Editing a minibinder against S-adenosylhomocysteine hydrolase

The target is S-adenosylhomocysteine hydrolase from Chitinophagaceae.

Target sequence, possibly a single domain: MGNFKSLEDKIKARIKRMKSNVFIREDFADLGGYDQVGRVLLKLTRQGNLAKLGYGIYAKAKTSQLTGELVPVAPLPALAKEALQKLGVKTLPTNAEKDYQEGRSTQIPTGRLIGIEKSRLSRKIGYKEATIYYERV

Starting binder: MSKVEEVIEELKEMIREYLKDLSEESIEKAEDLAWKRMDQVRKAGELDDDELGEIEDFLDEKFTALYEELKQQ

The predicted pose of the binder on its target:
Amino acid sequence: MGNFKSLEDKIKARIKRMKSNVFIREDFADLGGYDQVGRVLLKLTRQGNLAKLGYGIYAKAKTSQLTGELVPVAPLPALAKEALQKLGVKTLPTNAEKDYQEGRSTQIPTGRLIGIEKSRLSRKIGYKEATIYYERV
Amino acid sequence: MSKVEEVIEELKEMIREYLKDLSEESIEKAEDLAWKRMDQVRKAGELDDDELGEIEDFLDEKFTALYEELKQQ
């Protein structure tokens, strides 16, 4: 008797139901093995259904109306913070963000610098030419 | 030579040996074997997530390029 729904079909269905725009492999651990889930997510990325942000990190994607290129559905910094939270890495305000929030600076901080705890290792997160940088605060 | 570079060179050689023609079946088999080897490397616990990510990026780029080449035939 054949399997009616493939692992790919199950992952697609879960992605449609998820409110989050970011996925890690653990979000699908009940559906299949780590390597099998990873291979499906890469396949979906090649098909233009997902954007890969880093090792084991994927996001919902859309075609940009401006460029025709595949882009994540939300800004990279927001997706990165969500991914870090799923991975157990607490994000914190950077020094520039604190200065701006507290009125010591009028310069609006860039969105690609994310504060993390001094003792934590970070993971490379980016998309195409865009890269997330970390400040240990 | 770093451990990441050693693994990537191993994977390059394995892909070359198994990919005897440019067909979907050959590419899928080579990819299956490459990702199984990648899983062994991950489970050995000798590489961190950034290092594993470099190897994953190599495999993704390599096989994406092979599937694109197949489409051009």

Every structure and every effect on binding described here is a computer prediction, not a measurement.

1. Problem: What does W35E, in the binder's second helix, do to the starting design? Solution: The modelled interface deteriorates. W35 lies against the target's R39 and L42, whereas the mutant cannot be placed reliably on the target. Glutamate could in principle pair with arginine, but it probably cannot replace the broad nonpolar face of the indole ring. The starting design remains the incumbent, meaning the best design so far.

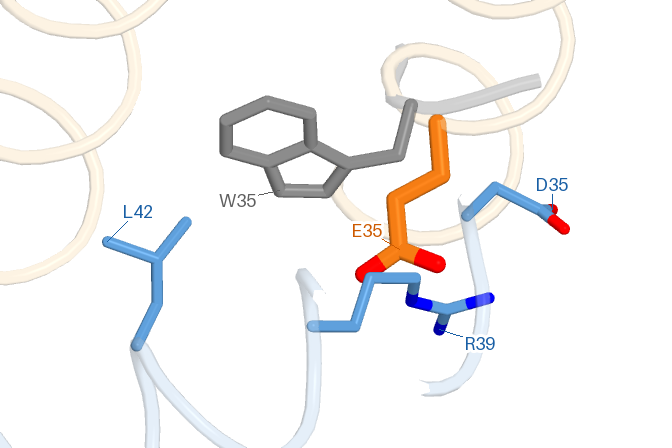
W35E is overlaid on the earlier pose beside target D35, R39 and L42, with the old side chain gray, the new one orange and the target's residues blue. In every panel, a dashed line is a polar contact in that particular model; the discussion ignores those that don't recur across predictions.

2. Problem: How does the binder respond to R42L, further along the second helix? Solution: The modelled interface is essentially unchanged, and the edit is not kept. Leucine rests on target Y34, as arginine does. Binder W35 adds contacts with target Y34, D35 and G38, while binder D39 stops packing against target D35. In this setting, either side chain appears adequate for covering the tyrosine.

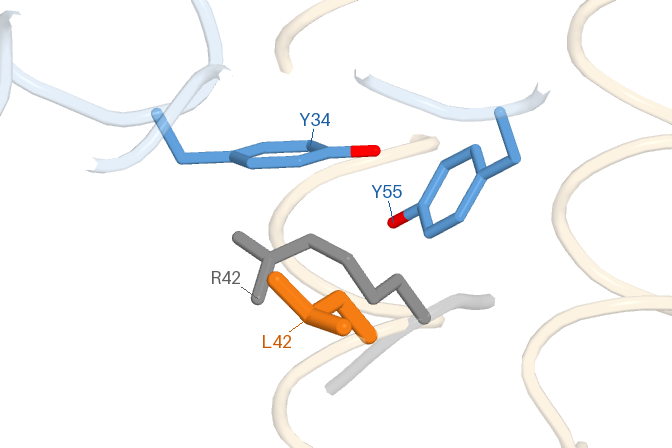
R42L is shown with target Y34 and Y55.

3. Problem: What follows from F63Q in the binder's third helix? Solution: The modelled interface deteriorates, so F63 stays. The phenylalanine only grazes target R46, yet the glutamine mutant has no dependable predicted binding mode. So faint a contact does not explain the result, although the ring may help hold the binder's own helices together.

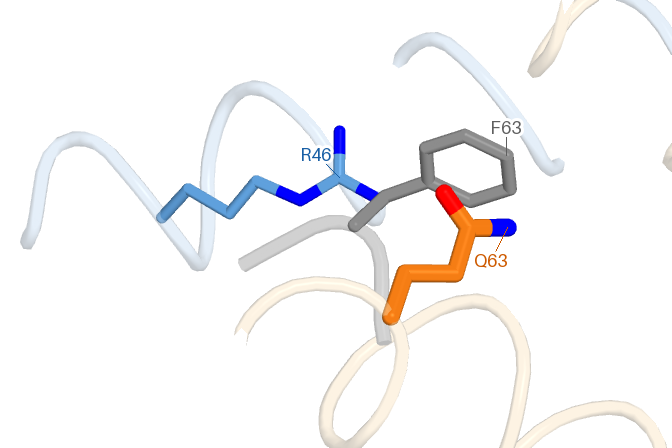
F63Q is overlaid on the earlier pose beside target R46.

4. Problem: D49S puts a small, neutral side chain early in the binder's third helix. What is the effect? Solution: The modelled interface deteriorates, and the edit is dropped. D49 sits against target Y55 and R123 and forms a salt bridge with the arginine. With serine, the binder's placement becomes uncertain, plausibly because a hydroxyl cannot stand in for the negative charge.

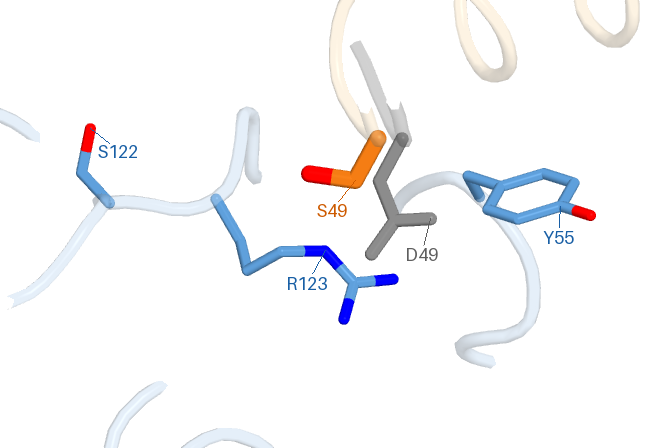
D49S is shown with target Y55, S122 and R123.

5. Problem: What happens when D49R reverses the charge at that binder position? Solution: Against the incumbent, the modelled interface deteriorates. The aspartate that pairs with target R123 gives way to a long, positive side chain, and no trustworthy complex emerges. Repulsion may contribute, but the serine mutant suggests that losing the carboxylate is damaging enough. D49 stays.

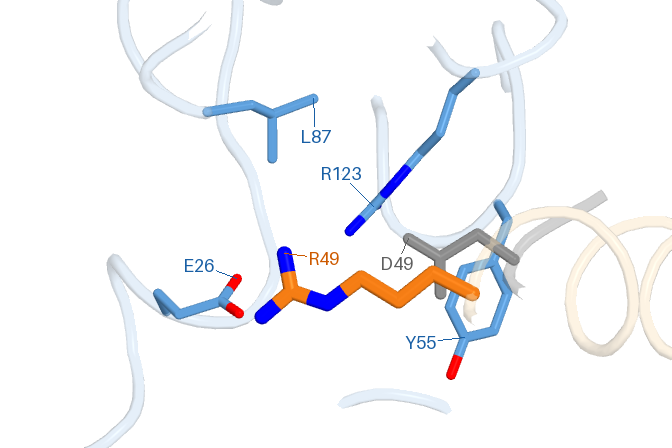
D49R is shown with target E26, Y55, L87 and R123.

6. Problem: How does E56L, in the binder's third helix, fare? Solution: The modelled interface deteriorates, and the incumbent stands. E56 forms salt bridges with target R25 and K52 and lies against target K52 and Y55. The leucine mutant finds no well-defined position on the target. Leucine offers nonpolar surface, but presumably leaves those two positive groups short of a partner.

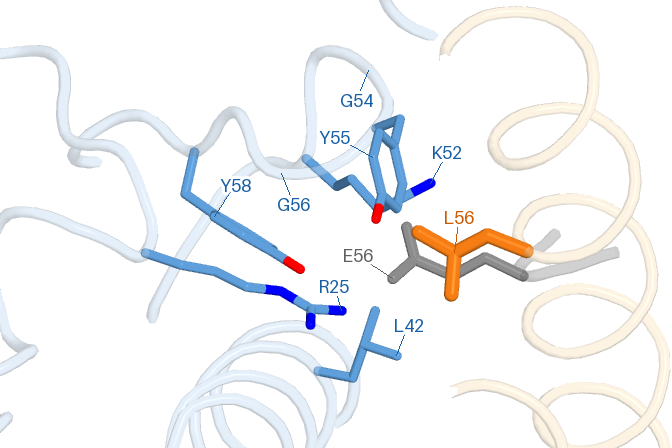
E56L is shown with target residues including R25, L42, K52 and Y55.

7. Problem: What if E56D shortens that binder side chain by one carbon? Solution: The modelled interface holds about level. Aspartate keeps the bridges to target R25 and K52 and the contact with target Y55, though it no longer packs against the lysine. Binder D60 gains a bridge to target K52, and binder D49 loses its contact with target Y55. Charge seems to matter more than length here. The incumbent retains E56.

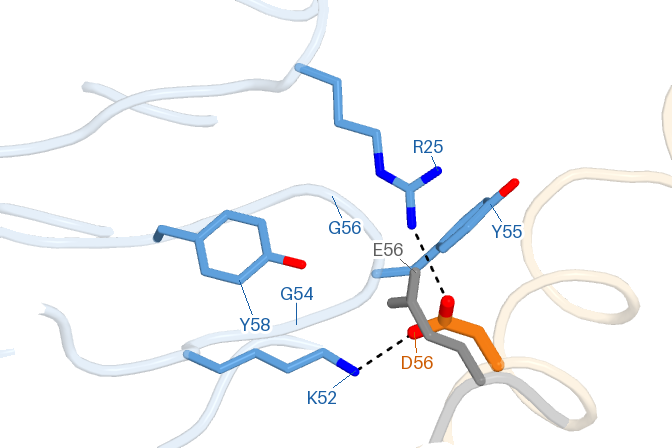
E56D is shown with target residues including R25, K52 and Y55.

8. Problem: What does E56P do at the same binder position? Solution: With proline, the modelled interface deteriorates, so E56 stays. The acid that bridges target R25 and K52 is gone, and the predicted docking is unreliable. Proline can also distort a helix, but the simplest inference from leucine, aspartate and proline together is that this position needs a negative charge.

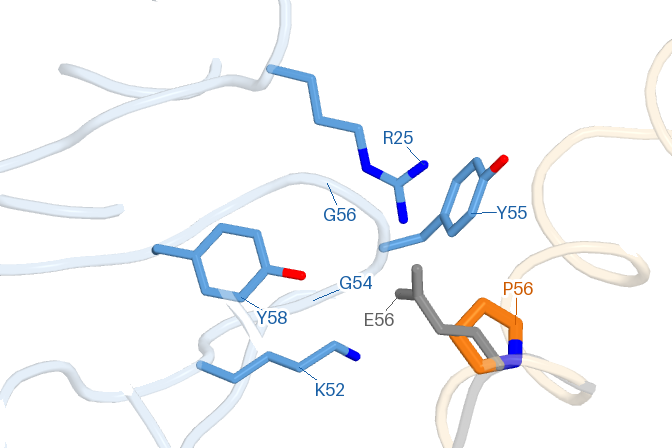
E56P is overlaid on the earlier pose among target residues including R25, K52 and Y55.

9. Problem: D49M gives the binder's third helix a flexible, nonpolar side chain. How does this mutant compare? Solution: Its modelled interface deteriorates, and it is set aside. Methionine might be expected to lie against target Y55 and R123 as aspartate does, but no convincing arrangement is found. Serine, arginine and methionine all lack the charge to pair with R123, which is the likely common cause.

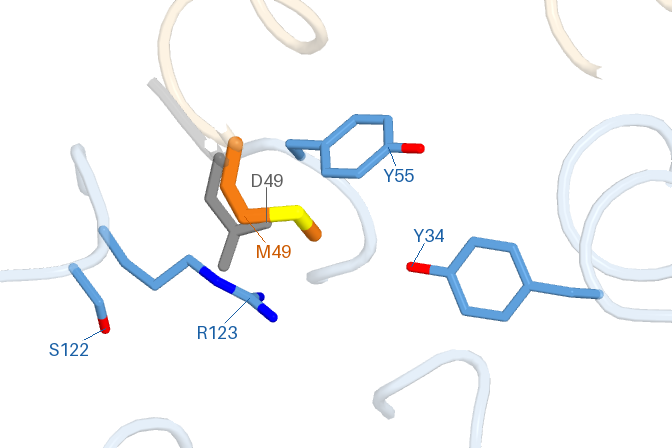
D49M is shown with target Y34, Y55, S122 and R123.

10. Problem: What comes of L70Y, near the end of the binder's third helix? Solution: The modelled interface stays much the same, and the incumbent keeps L70. Neither leucine nor tyrosine makes a lasting contact with the target, so the added ring and hydroxyl apparently have nothing there to engage.

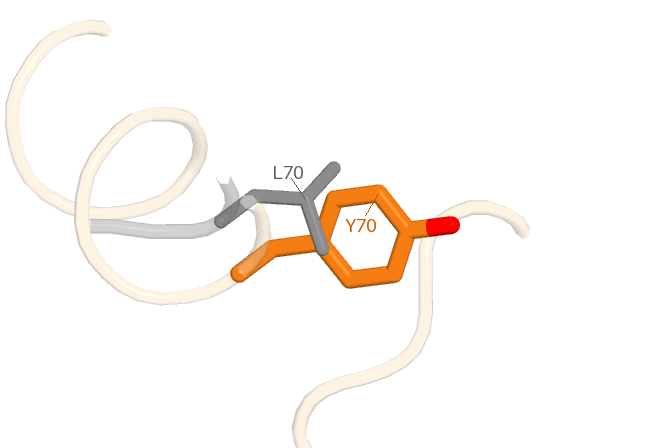
L70Y is shown with no target residue near enough to draw.

11. Problem: D57E lengthens an acidic side chain in the binder's third helix. What results? Solution: There is no real change in the modelled interface, and the edit is not adopted. D57 forms a salt bridge with target K52, while E57 has no persistent target contact. That bridge appears dispensable, perhaps because binder E56 also pairs with the lysine.

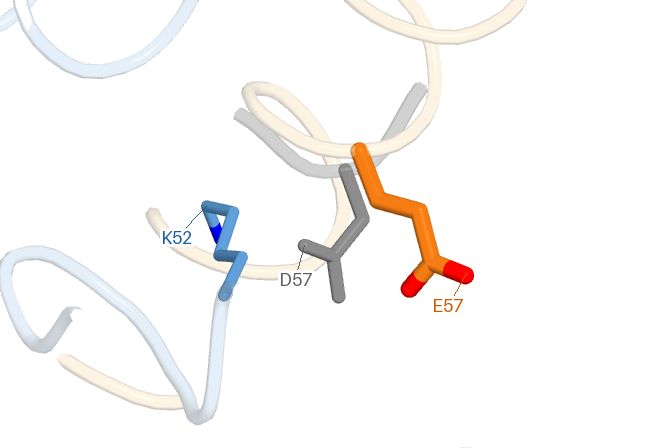
D57E is shown with target K52.

12. Problem: E31D shortens an acidic side chain in the binder's second helix. What results? Solution: The modelled interface deteriorates, so E31 stays. Glutamate forms a salt bridge with target R46, but with aspartate the binder's position is in doubt. Since the charge is the same, reach is a likely explanation, and aspartate's lower preference for helices may add to it. The swap tolerated at binder position 56 does not transfer here.

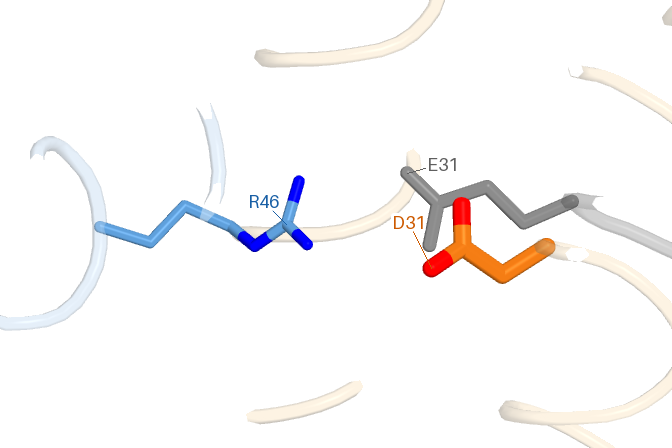
E31D is shown with target R46.

13. Problem: How does G53N, in the binder's third helix, affect the design? Solution: The modelled interface improves greatly. Glycine, having no side chain, only brushes target Y55. Asparagine packs against that tyrosine and hydrogen-bonds both to its backbone and to target K52. Its amide can donate and accept hydrogen bonds, which seems to suit this underused spot. The G53N mutant becomes the incumbent.

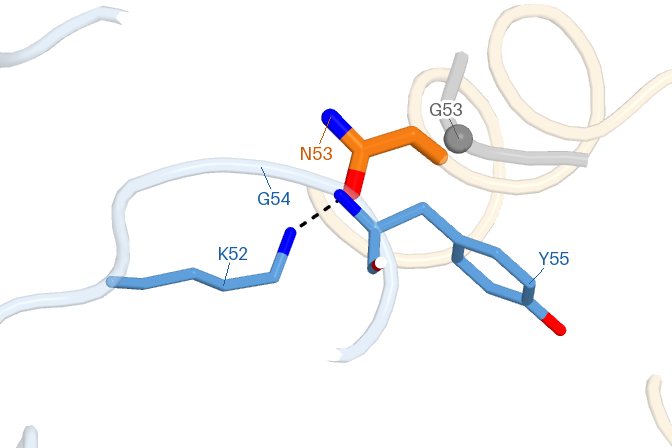
G53N is shown with target K52, G54 and Y55.

14. Problem: What does D39S, in the binder's second helix, do to this incumbent? Solution: The modelled interface improves by a wide margin. Binder D39 presses against target D35, bringing two negative charges together. Serine keeps the contact and forms a hydrogen bond with that aspartate, so the gain probably comes from trading repulsion for attraction. D39S is carried forward with G53N.

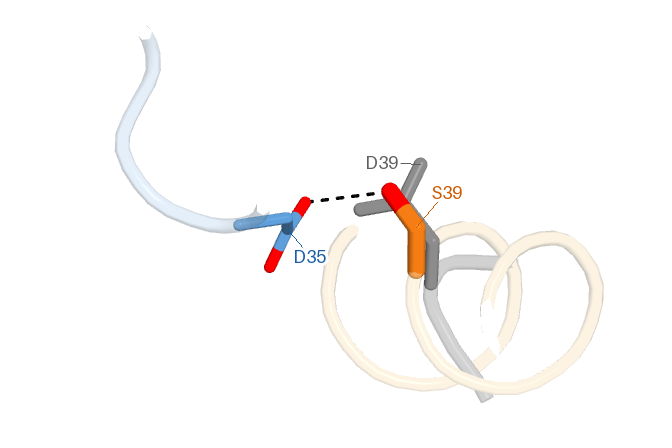
D39S is shown with target D35.

15. Problem: N53D turns an amide in the binder's third helix into an acid. How does the mutant fare? Solution: The modelled interface deteriorates sharply, and N53 stays. Aspartate still packs against target Y55 and hydrogen-bonds to its backbone, while the hydrogen bond to target K52 becomes a salt bridge. These contacts do not account for the loss. Possibly another charge is costly to shield from water, especially near binder E56 and D57.

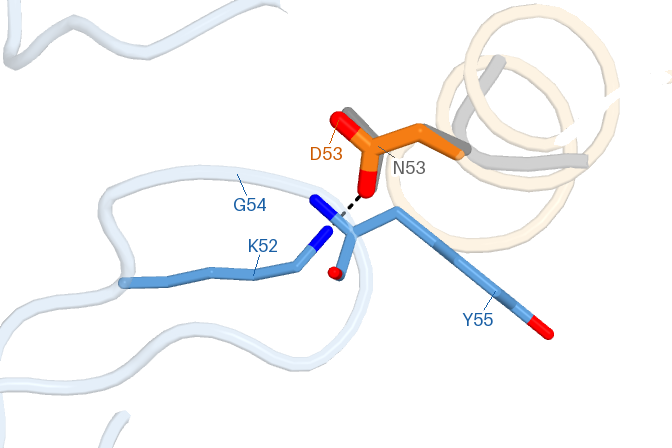
N53D is shown with target K52, G54 and Y55.

16. Problem: D60F replaces an acid in the binder's third helix with an aromatic ring. What follows? Solution: The modelled interface improves. D60 touches target L42 and forms a salt bridge with target R46. Phenylalanine gives up the bridge but spreads across target L42, T45 and R46, whose nonpolar portions plausibly suit a ring. Binder N53 and Y67 also pick up packing against target G54 and R46, respectively, while binder S39 loses its packing against target D35. D60F joins the incumbent.

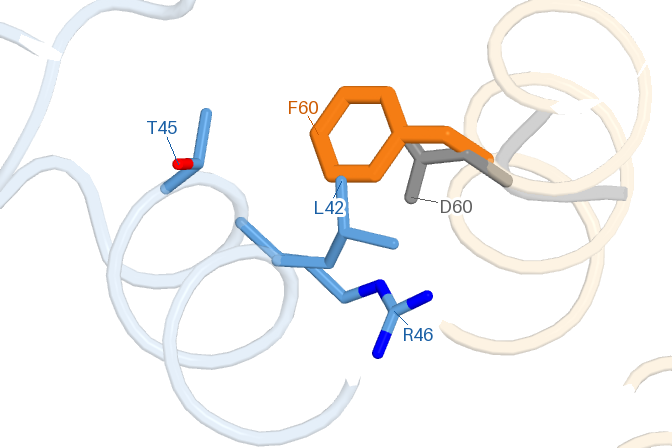
D60F is shown with target L42, T45 and R46.

17. Problem: What is the effect of L52F, earlier in the same binder helix? Solution: The modelled interface deteriorates, and L52 is retained. Both side chains rest on target Y55, but in the mutant binder N53 no longer packs against target G54. The bulkier ring gains no new partner and may nudge its neighbour out of position.

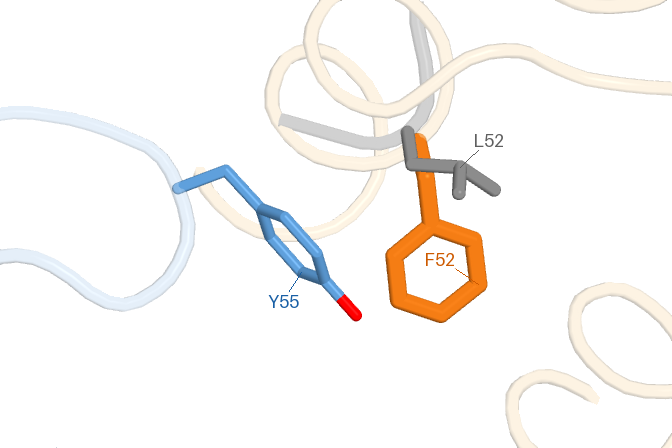
L52F is shown with target Y55.

18. Problem: What does R42L do in the second helix of a binder carrying D39S, G53N and D60F? Solution: Here the modelled interface deteriorates severely, so R42 stays. The arginine now forms a salt bridge with target D35 as well as lying on target Y34, and leucine keeps only the tyrosine contact. Also lost are the hydrogen bonds from binder S39 to target D35 and from binder T64 to target R46, and the packing of binder E56 against target L42. New contacts from binder E28 and E31 to target R39, and from binder W35 to target Y34, do not compensate. The same edit is neutral in mutant 2, probably because R42 has no bridge to lose there.

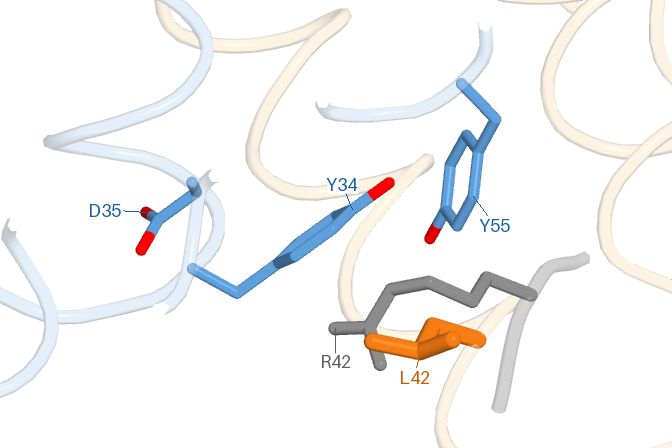
R42L is shown with target Y34, D35 and Y55.

19. Problem: How does the design respond to T64Y in the binder's third helix? Solution: The modelled interface deteriorates greatly, and the edit is discarded. Threonine hydrogen-bonds to target R46, which tyrosine scarcely contacts. R46 gains a hydrogen bond to the backbone of binder F60, but loses its bridge to binder E31 and its packing with binder Y67. Binder N53 also loses contact with target G54. The large ring seems to disrupt the arrangement around the arginine.

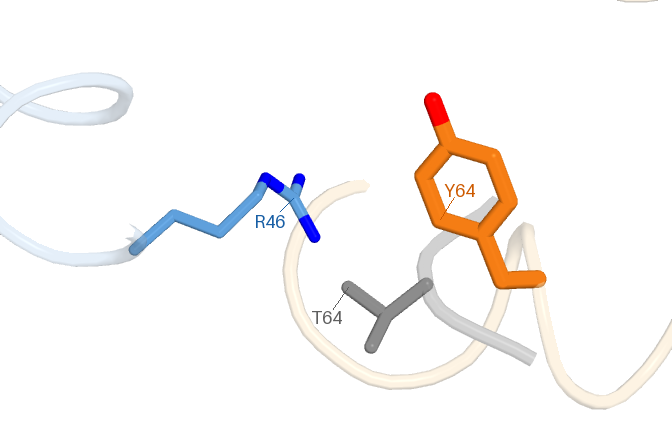
T64Y is shown beside target R46, with the old binder overlaid on the new pose.

The best design overall carries D39S, G53N and D60F. Its modelled interface improves greatly on that of the starting design and is predicted with confidence.

Final binder: MSKVEEVIEELKEMIREYLKDLSEESIEKAEDLAWKRMSQVRKAGELDDDELNEIEDFLFEKFTALYEELKQQ

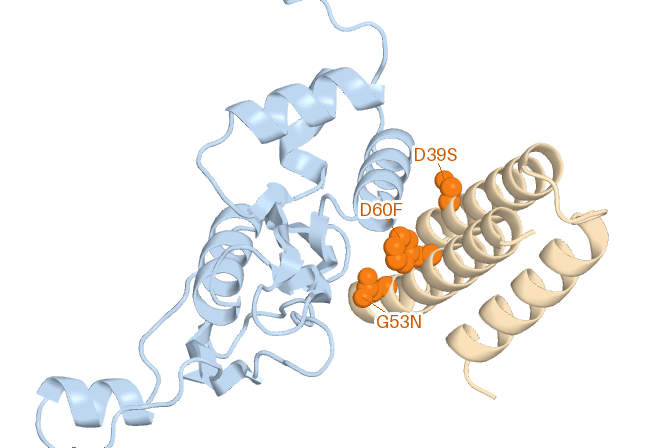
The whole final complex is shown with the target pale blue, the binder pale orange and the side chains that differ from the start as orange spheres.

Against this target, the predictions favor two binder helices that meet its positive side chains with well-placed acids. Binder D49 pairs with target R123, glutamate or aspartate at binder position 56 pairs with target R25 and K52, and binder position 31 prefers the longer glutamate opposite target R46. Binder D32 and D50 contact target R39 and K124, respectively, but their importance is untested.

Elsewhere, the predictions favor alternatives to acids. Target D35 is best met by a small hydrogen-bonding side chain at binder position 39 and an arginine at 42. Binder position 53 wants a neutral amide facing target K52 and Y55. Aromatic rings at binder positions 35 and 60 cover the surface around target L42, while binder L52 rests on target Y55 and the compact binder T64 hydrogen-bonds to target R46.

The predictions argue against acids at binder positions 39 and 53, removing the acids at 49 and 56, polar replacements for W35 and F63, and bulky rings at 52 and 64. They also favor keeping binder R42 once it pairs with target D35, even though it appears replaceable in the starting design.